Researcher: The surface in question is a patch of β-strands and loops on a bacterial (S)-ureidoglycine aminohydrolase cupin domain-containing protein, and the binder is a nanobody.

Target: MHGKNLYSSNGGQVLSGIYEVTKGRFKVIYPFHEHATVLDGEVTISDEAGNSVTYGPGDSWFCHQGEVVTWDVKDHLRKTFFVVTVDRFVTVAAQPSEPSRYQIAG

Starting nanobody: EVQLVESGGGLVQAGGSLRLSCAASGFINLYDEFGWYRQAPGKQRVVVASIMFAGGTYYPDSVKGRFTISRDNAKNTVYLQMNSLKPEDTAVYYCAKLDGAGGGKYHWGQGTQVTVSS

Predicted starting complex, target first:
């Protein structure tokens, strides 16, 4: 996986760039809201309910901060991204198996 | 496999400064975050600073203005600059990586002791 930032502001709360992924299947817990557009290749994104969509060049998706999805990249993916973190990280006691620093504002 | 190695801990008098380093191996991506956590005896491990891949940072109020997290991408290293240290900052400090594209799994270093004497 490789990325290039094209814009960053608000201490990194707003970020834009280009990201590349090689073949693989990845569980993603979104640390930010993401709008993304495929430049080349494709990805299939599935939610926890089993709904899935395959995105190819020119297609876009949006995932919310805190959303849990699975990416399935059969060959490669190159995409733009625009991400916004709308909450500060929540200070909690860290335990090795409990990622709890994200908070979604209602 | 990601490995994290902390260094820079030690004994310092109140009001002093220390700089912790965390050398990371392995691949780092857009969805990863690094943090410094600390655990005092009998207490829970808590975050004291975090940094997103793009440089966004977070600090709890207890250390804001005194601690600074930074990242050197060329060295694949994350730092914690700790100024105006207080006895209550005494703890084992851990570097951690949250693997956002690996299901939110934490990867932990072994820890480095910081002791602040009055």
């Amino acid at each position: 996986m490789h990325g290039k930032n094209l814009y960053s502001s608000n201490g990194g709360q707003v970020l834009s760039g280009i990201y590349e992924v090689t073949k693989g299947r990845f569980k993603v817990i979104y640390p930010f809201h993401e709008h993304a557009t495929v430049l080349d290749g494709e990805v299939t994104i599935s939610d926890e309910a089993g709904n899935s969509v395959t995105y190819g060049p020119g297609d876009s998706w949006f995932c919310h901060q805190g959303e849990v999805v699975t990416w399935d990249v059969k060959d490669h993916l190159r995409k733009t991204f625009f991400v916004v973190t709308v909450d500060r990280f929540v200070t909690v006691a860290a335990q090795p198996s409990e990622p709890s620093r994200y908070q979604i504002a209602g | 496999e990601v490995q994290l190695v902390e260094s820079g801990g030690g004994l310092v008098q109140a009001g002093g400064s220390l700089r912790l380093s965390c050398a990371a191996s392995g691949f780092i991506n857009l969805y990863d975050e690094f943090g410094w956590y600390r655990q005092a005896p009998g207490k829970q491990r808590v975050v004291v600073a975090s940094i997103m891949f793009a440089g966004g940072t977070y600090y709890p109020d207890s250390v804001k203005g005194r601690f600074t997290i930074s990242r050197d991408n060329a060295k694949n290293t994350v730092y914690l600059q700790m100024n105006s240290l207080k006895p209550e900052d005494t703890a084992v400090y851990y570097c951690a990586k949250l693997d956002g594209a690996g299901g939110g799994k934490y990867h932990w270093g072994q820890g480095t002791q910081v002791t602040v004497s009055s």

Modeller: Every structure and effect on binding here is computed, not measured. Numbering is sequential along each chain, with no antibody scheme. The starting nanobody, our first parent, has no reliable placement on the target.

Researcher: What does E33L do in the binder's CDR1?

Modeller: It scores below the parent. Leucine replaces a negative charge with a hydrophobic side chain, but neither design docks convincingly, so contacts cannot explain the loss. E33 stays.

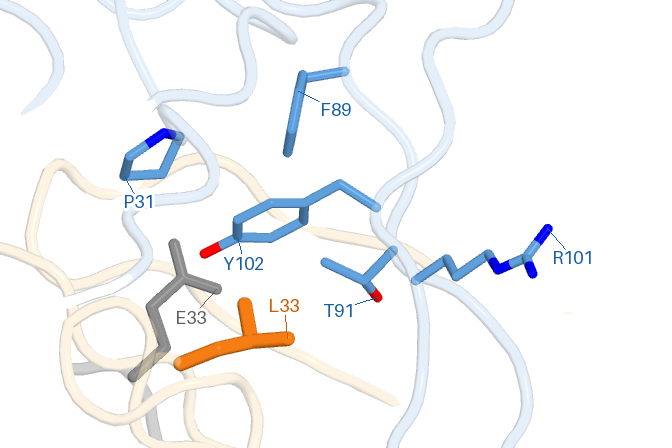
E33L with target P31, F89 and T91; the old side chain is gray, the new one orange and target residues blue. Only one of the repeated predictions is pictured each time, with dashes for its possible hydrogen bonds; only those that persist from model to model count as bonds in the text.

Researcher: And F27H, in the same loop?

Modeller: The prediction is essentially unchanged. A smaller, more polar ring leaves the placement just as uncertain, and the parent keeps F27.

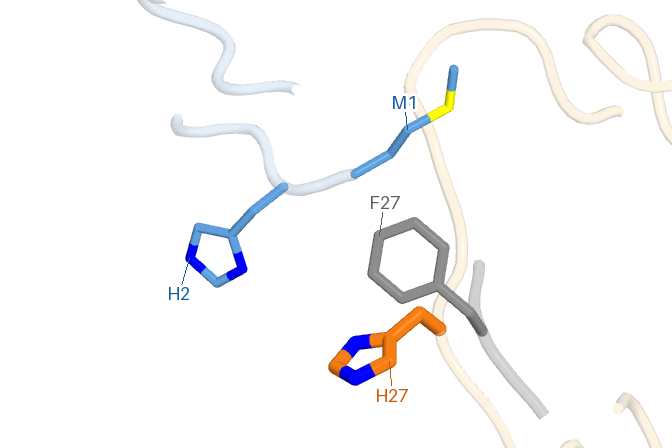
F27H with target M1 and H2.

Researcher: What about L30I/A54P/L98Y, one mutation in each CDR?

Modeller: That trial scores about level and is set aside. Moving a side-chain branch, stiffening the backbone and adding a ring together still give no dependable pose.

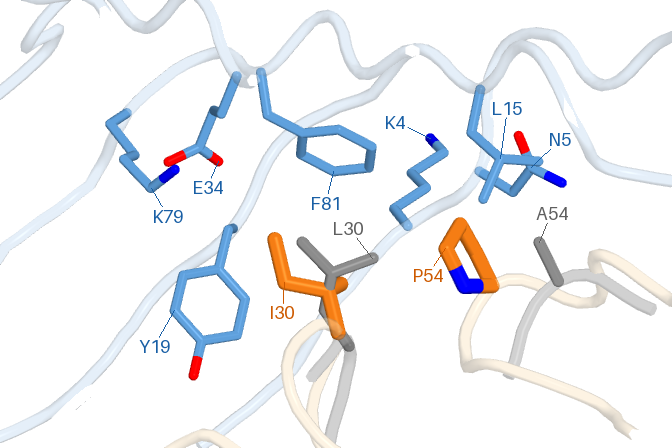
A54P and L30I with target L15, Y19 and F81.

Researcher: How does G100Y in CDR3 fare?

Modeller: It is a large predicted gain and becomes the parent. The nanobody now has a defined pose, with Y100 lying against target I29, P31 and F89 and making a backbone-to-backbone hydrogen bond with I29. Glycine could make that bond too, so the likely benefit is the ring, which covers a hydrophobic patch and may hold the loop in register.

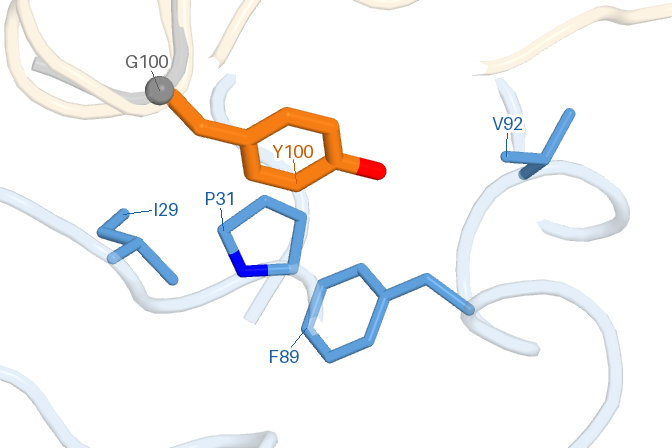
G100Y with target I29, P31, F89 and V92.

Researcher: What happens with A54T/L98G/Y100G?

Modeller: A large predicted loss, and the pose becomes unreliable. In the parent, A54 rests on target L15 and F32, while L98 has no persistent partner. Removing the Y100 ring is the probable cause, given the previous trial, though the other mutations may contribute.

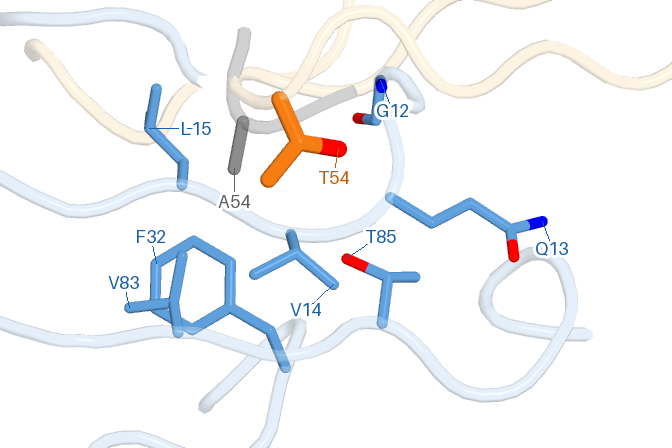
A54T, laid onto the parent's pose, with target G12, L15 and F32.

Researcher: And G103Q, further along CDR3?

Modeller: It scores far below the parent. Binder G103 forms a main-chain hydrogen bond with target K27, and with glutamine there is no trustworthy pose. Pairing with that strand may require glycine's small size or backbone freedom, so G103 stays.

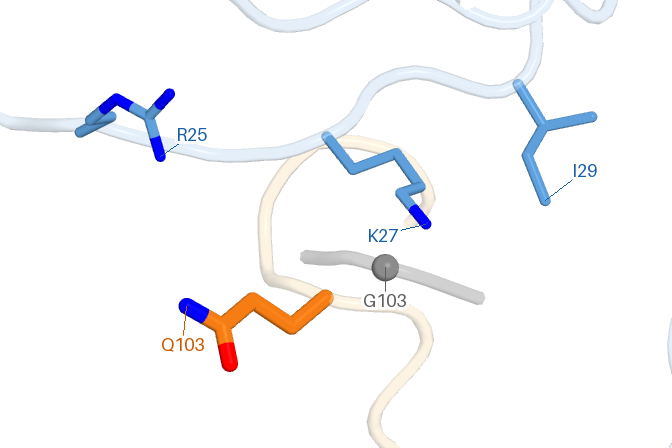
G103Q with target R25, K27 and I29.

Researcher: What does M52L do in CDR2?

Modeller: It is computed to be favorable and is carried forward. Methionine touches target P31, whereas leucine, in a shifted pose, reaches both P31 and T85. A shorter, branched hydrophobic side chain may sit more snugly between those target loops.

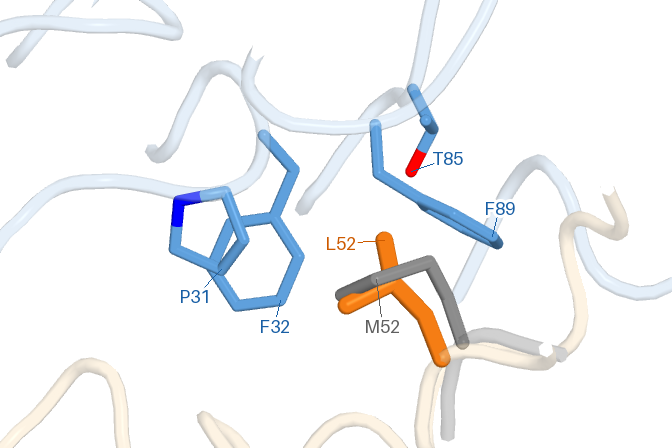
M52L with target P31, F32 and T85.

Researcher: How about A54S/T57M/G104I?

Modeller: This is computed to be strongly unfavorable. S54 keeps alanine's contacts with target L15 and F32, and M57 only grazes target G11 and R88. I104 presses on target I29, which glycine merely brushes. New contacts appear with target Y30 and R88, but binder G103 loses its bond to target K27. Bulk at 104 may pry CDR3 off the strand, although this trial does not isolate it.

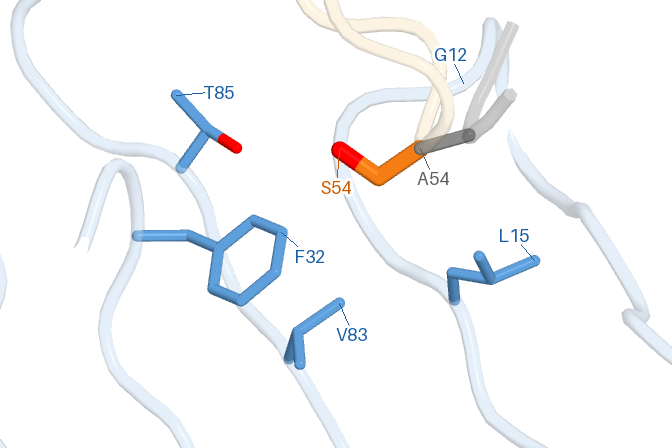
A54S with target G12, L15 and F32.

Researcher: And F27Y/G55K/G104A?

Modeller: It scores far below the parent. Y27 adds hydrogen bonds to the backbone of target M1 and H2, and A104 still just brushes target I29. K55 lies against target G11 and G12 but lacks glycine's backbone bond to G12, and binder Y58 leaves target R88. The disturbance in CDR2 may outweigh the new bonds.

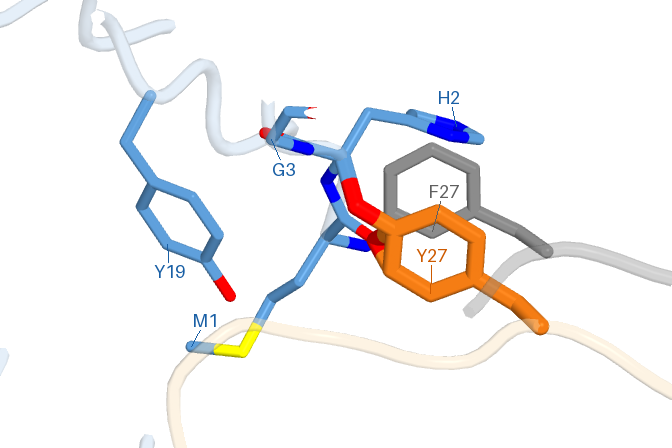
F27Y with target M1, H2 and Y19.

Researcher: What comes of F27H/E33Y/L52I?

Modeller: A large predicted loss, with no credible placement. In the parent, F27 touches target M1 and H2, L52 touches target P31 and T85, and E33 has no steady partner. The ring at 33 or the β-branch at 52 might crowd the interface, but the effects cannot be separated.

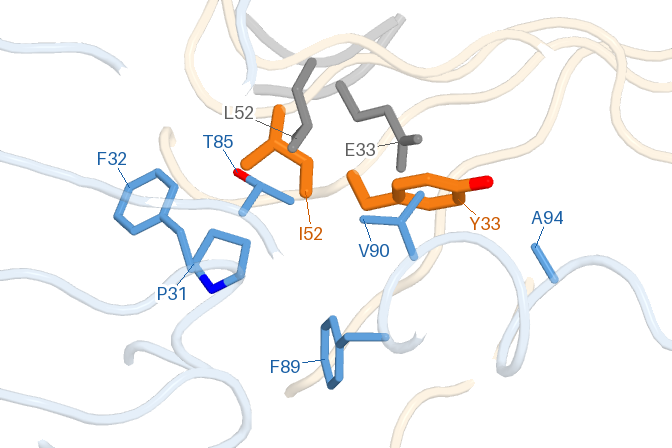
L52I and E33Y with target P31, T85 and F89.

Researcher: What about N29S/Y106F, in CDR1 and CDR3?

Modeller: It is computed to be neutral, so the parent stands. N29 rests on target M1, while the shorter serine only skims M1 and Y19. Neither ring at 106 holds a lasting contact here. Binder S50 gains a hydrogen bond to target R88 without evident net benefit.

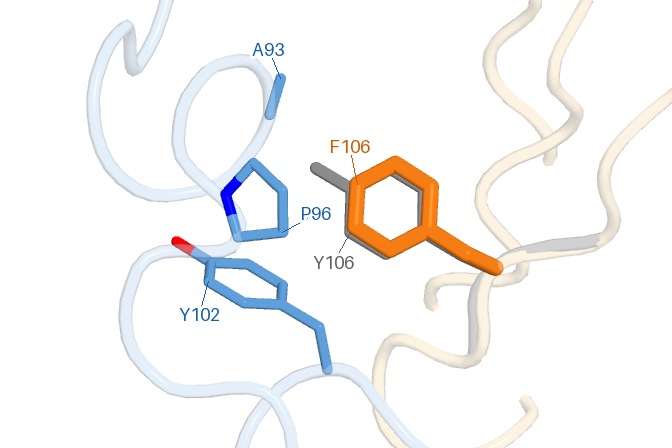
Y106F, with the parent laid onto the new pose, and target A93, P96 and Y102.

Researcher: How does L30I/A54S compare?

Modeller: It scores below the parent. I30 keeps leucine's contacts with target Y19 and F81 but loses F32. S54 also leaves F32, while hydrogen bonding to the backbone of target G12. As the pose moves, binder G55 loses its bond to G12 and binder Y58 parts from target R88. The new bond apparently does not repay those losses.

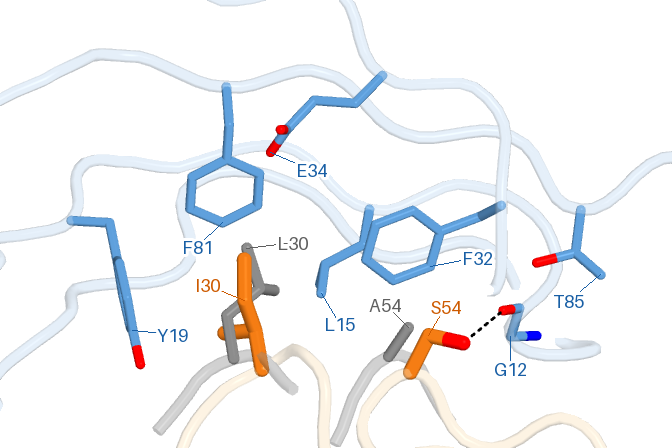
L30I and A54S with target G12, Y19, F32 and F81.

Researcher: And L98I/A101L, both in CDR3?

Modeller: That pair is a predicted gain and makes the new parent. A101 touches only target M1, whereas leucine extends to target V28 and W71. Position 98 has no steady contact before or after, so burying more hydrophobic surface at 101 is the plausible explanation, though neither mutation is tested alone.

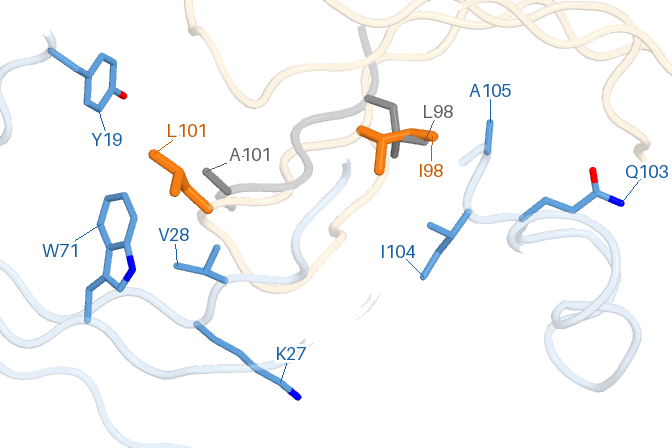
A101L and L98I with target K27, V28 and W71.

Researcher: What does L30I/Y106F do?

Modeller: It scores about the same and is not kept. In a shifted pose, I30 trades target F32 for M1 and L15 while retaining Y19 and F81, and F106 picks up target T91. The rearranged nonpolar contacts seem to balance out.

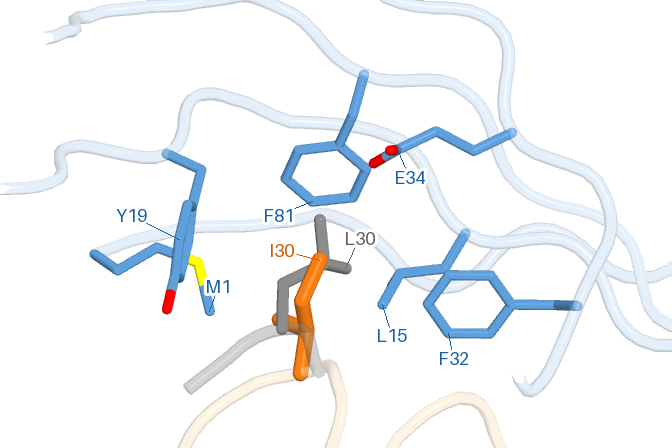
L30I with target L15, Y19, F32 and F81.

Researcher: And A54S/G56S/Y106F?

Modeller: It scores above the parent, and all three are carried forward. S54 leaves target F32 for G12 and L15, hydrogen bonding to the G12 backbone. S56 exchanges glycine's backbone bond to target G11 for a hydrogen bond to R88. F106, lacking tyrosine's hydroxyl, settles on the target's nonpolar V92, A93 and A94.

The pose shifts too: binder Y58 gains target V90, binder Y100 gains target T91 and V92, and binder L52 releases target P31 and T85. Earlier combinations containing A54S or Y106F bring no gain, so the benefit may depend on G56S or on the set acting together.

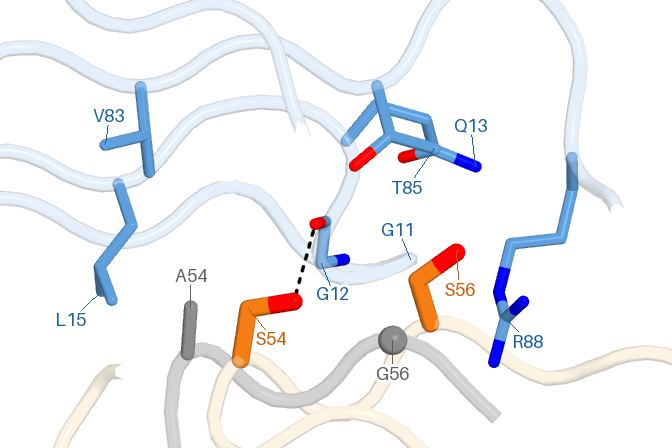
A54S and G56S with target G11, G12, L15 and R88.

Researcher: What about S50Q/S56Y in CDR2?

Modeller: It is computed to be unfavorable. Both serines hydrogen bond to target R88, and neither replacement does. Q50 meets target V90, while Y56 lies on target G12, Q13 and T85 and bonds through its backbone to G11. The binder moves, pulling L52 from target R88 and Y100 from target T91 and V92, despite new contacts elsewhere. Small hydroxyl groups probably suit the space around the arginine better.

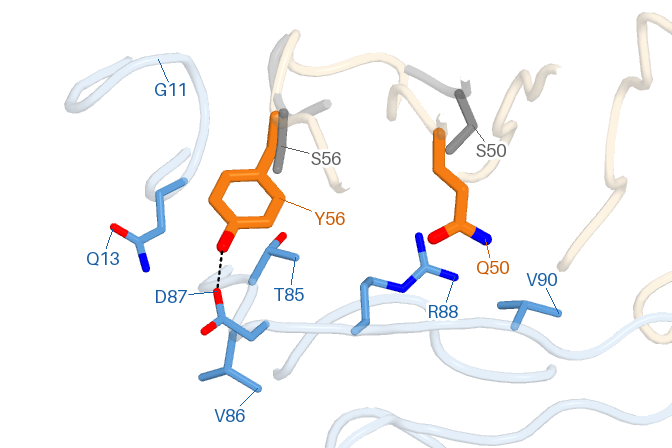
S56Y and S50Q with target G11, T85, R88 and V90.

Researcher: How does F27Q fare?

Modeller: There is no appreciable predicted change, and F27 stays. In this parent the ring only grazes target M1 and H2, and glutamine grazes M1, so there seems little to lose.

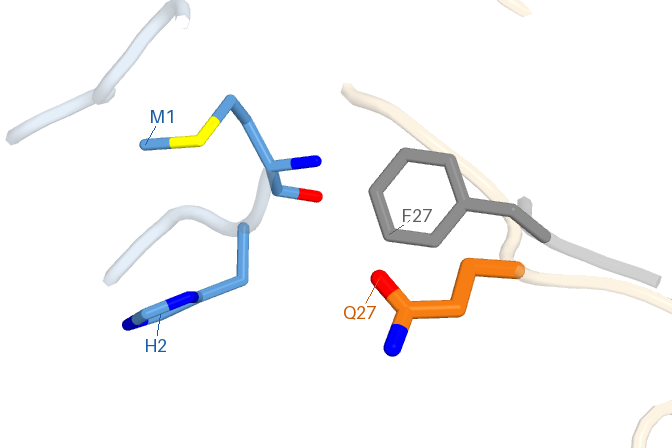
F27Q with target M1 and H2.

Researcher: And Y31W/G104D, in CDR1 and CDR3?

Modeller: A large predicted loss, leaving no reliable pose. Binder Y31 nestles among target Y19, F32, E34 and W71 and hydrogen bonds to E34 and K79. Tryptophan is bulkier and has no hydroxyl. Aspartate, meanwhile, puts a charge where G104 skims the target's hydrophobic I29 and V92. Either could be responsible.

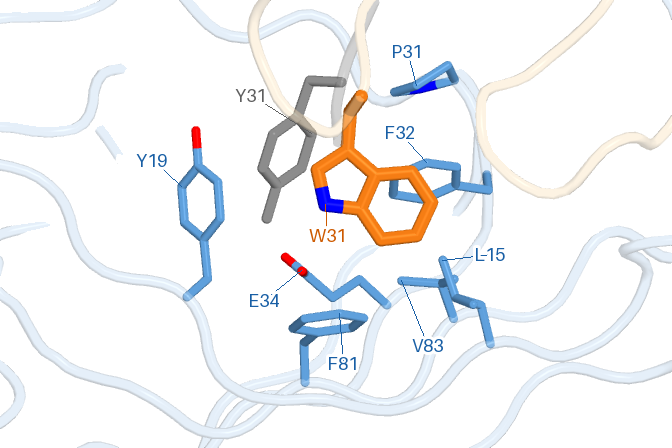
Y31W, laid onto the parent's pose, with target Y19, F32 and E34.

Researcher: Which design is best overall?

Modeller: The one carrying M52L/A54S/G56S/L98I/G100Y/A101L/Y106F. It scores far above the start and has a confidently predicted interface.

Final nanobody: EVQLVESGGGLVQAGGSLRLSCAASGFINLYDEFGWYRQAPGKQRVVVASILFSGSTYYPDSVKGRFTISRDNAKNTVYLQMNSLKPEDTAVYYCAKIDYLGGGKFHWGQGTQVTVSS

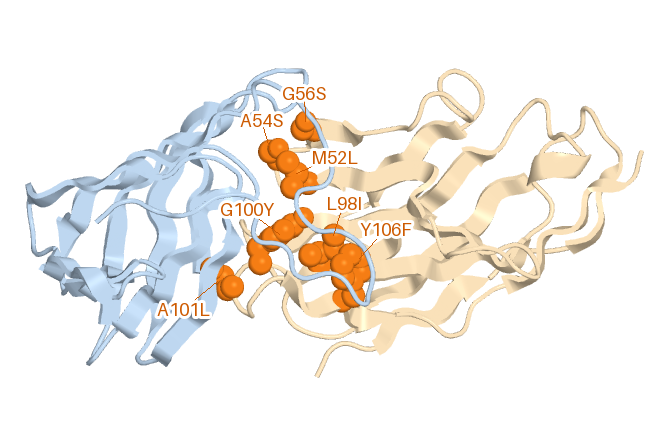
The final complex, with the target pale blue, the binder pale orange and side chains that differ from the start as orange spheres.

Researcher: So what does this target want from a binder?

Modeller: The predictions favor a CDR3 that pairs its backbone with target K27 and I29 and covers the nearby hydrophobic surface. The clearest evidence is for tyrosine over glycine at binder position 100 and glycine over glutamine at 103. With support only from combinations, they also favor leucine at 101 against target V28 and W71, and phenylalanine at 106 along target V92 to A94, a stretch that binder I98 and framework Y37 and W108 also touch.

In CDR1, the modelled interface uses aliphatic L30 against the target's aromatic rings, and Y31 for both ring packing and hydrogen bonds to target E34 and K79. In CDR2, the predictions favor leucine at 52 and small polar side chains: S54 toward target G12, and S50 and S56 toward target R88, which also forms a salt bridge with binder E33.

Binder positions 27 and 29 appear more tolerant. The predictions argue against bulk at 50 and 56 together and, less certainly, against replacing Y31, G55 or G104, each altered only alongside other mutations. Above all, they disfavor adding contacts at the expense of CDR3's backbone pairing.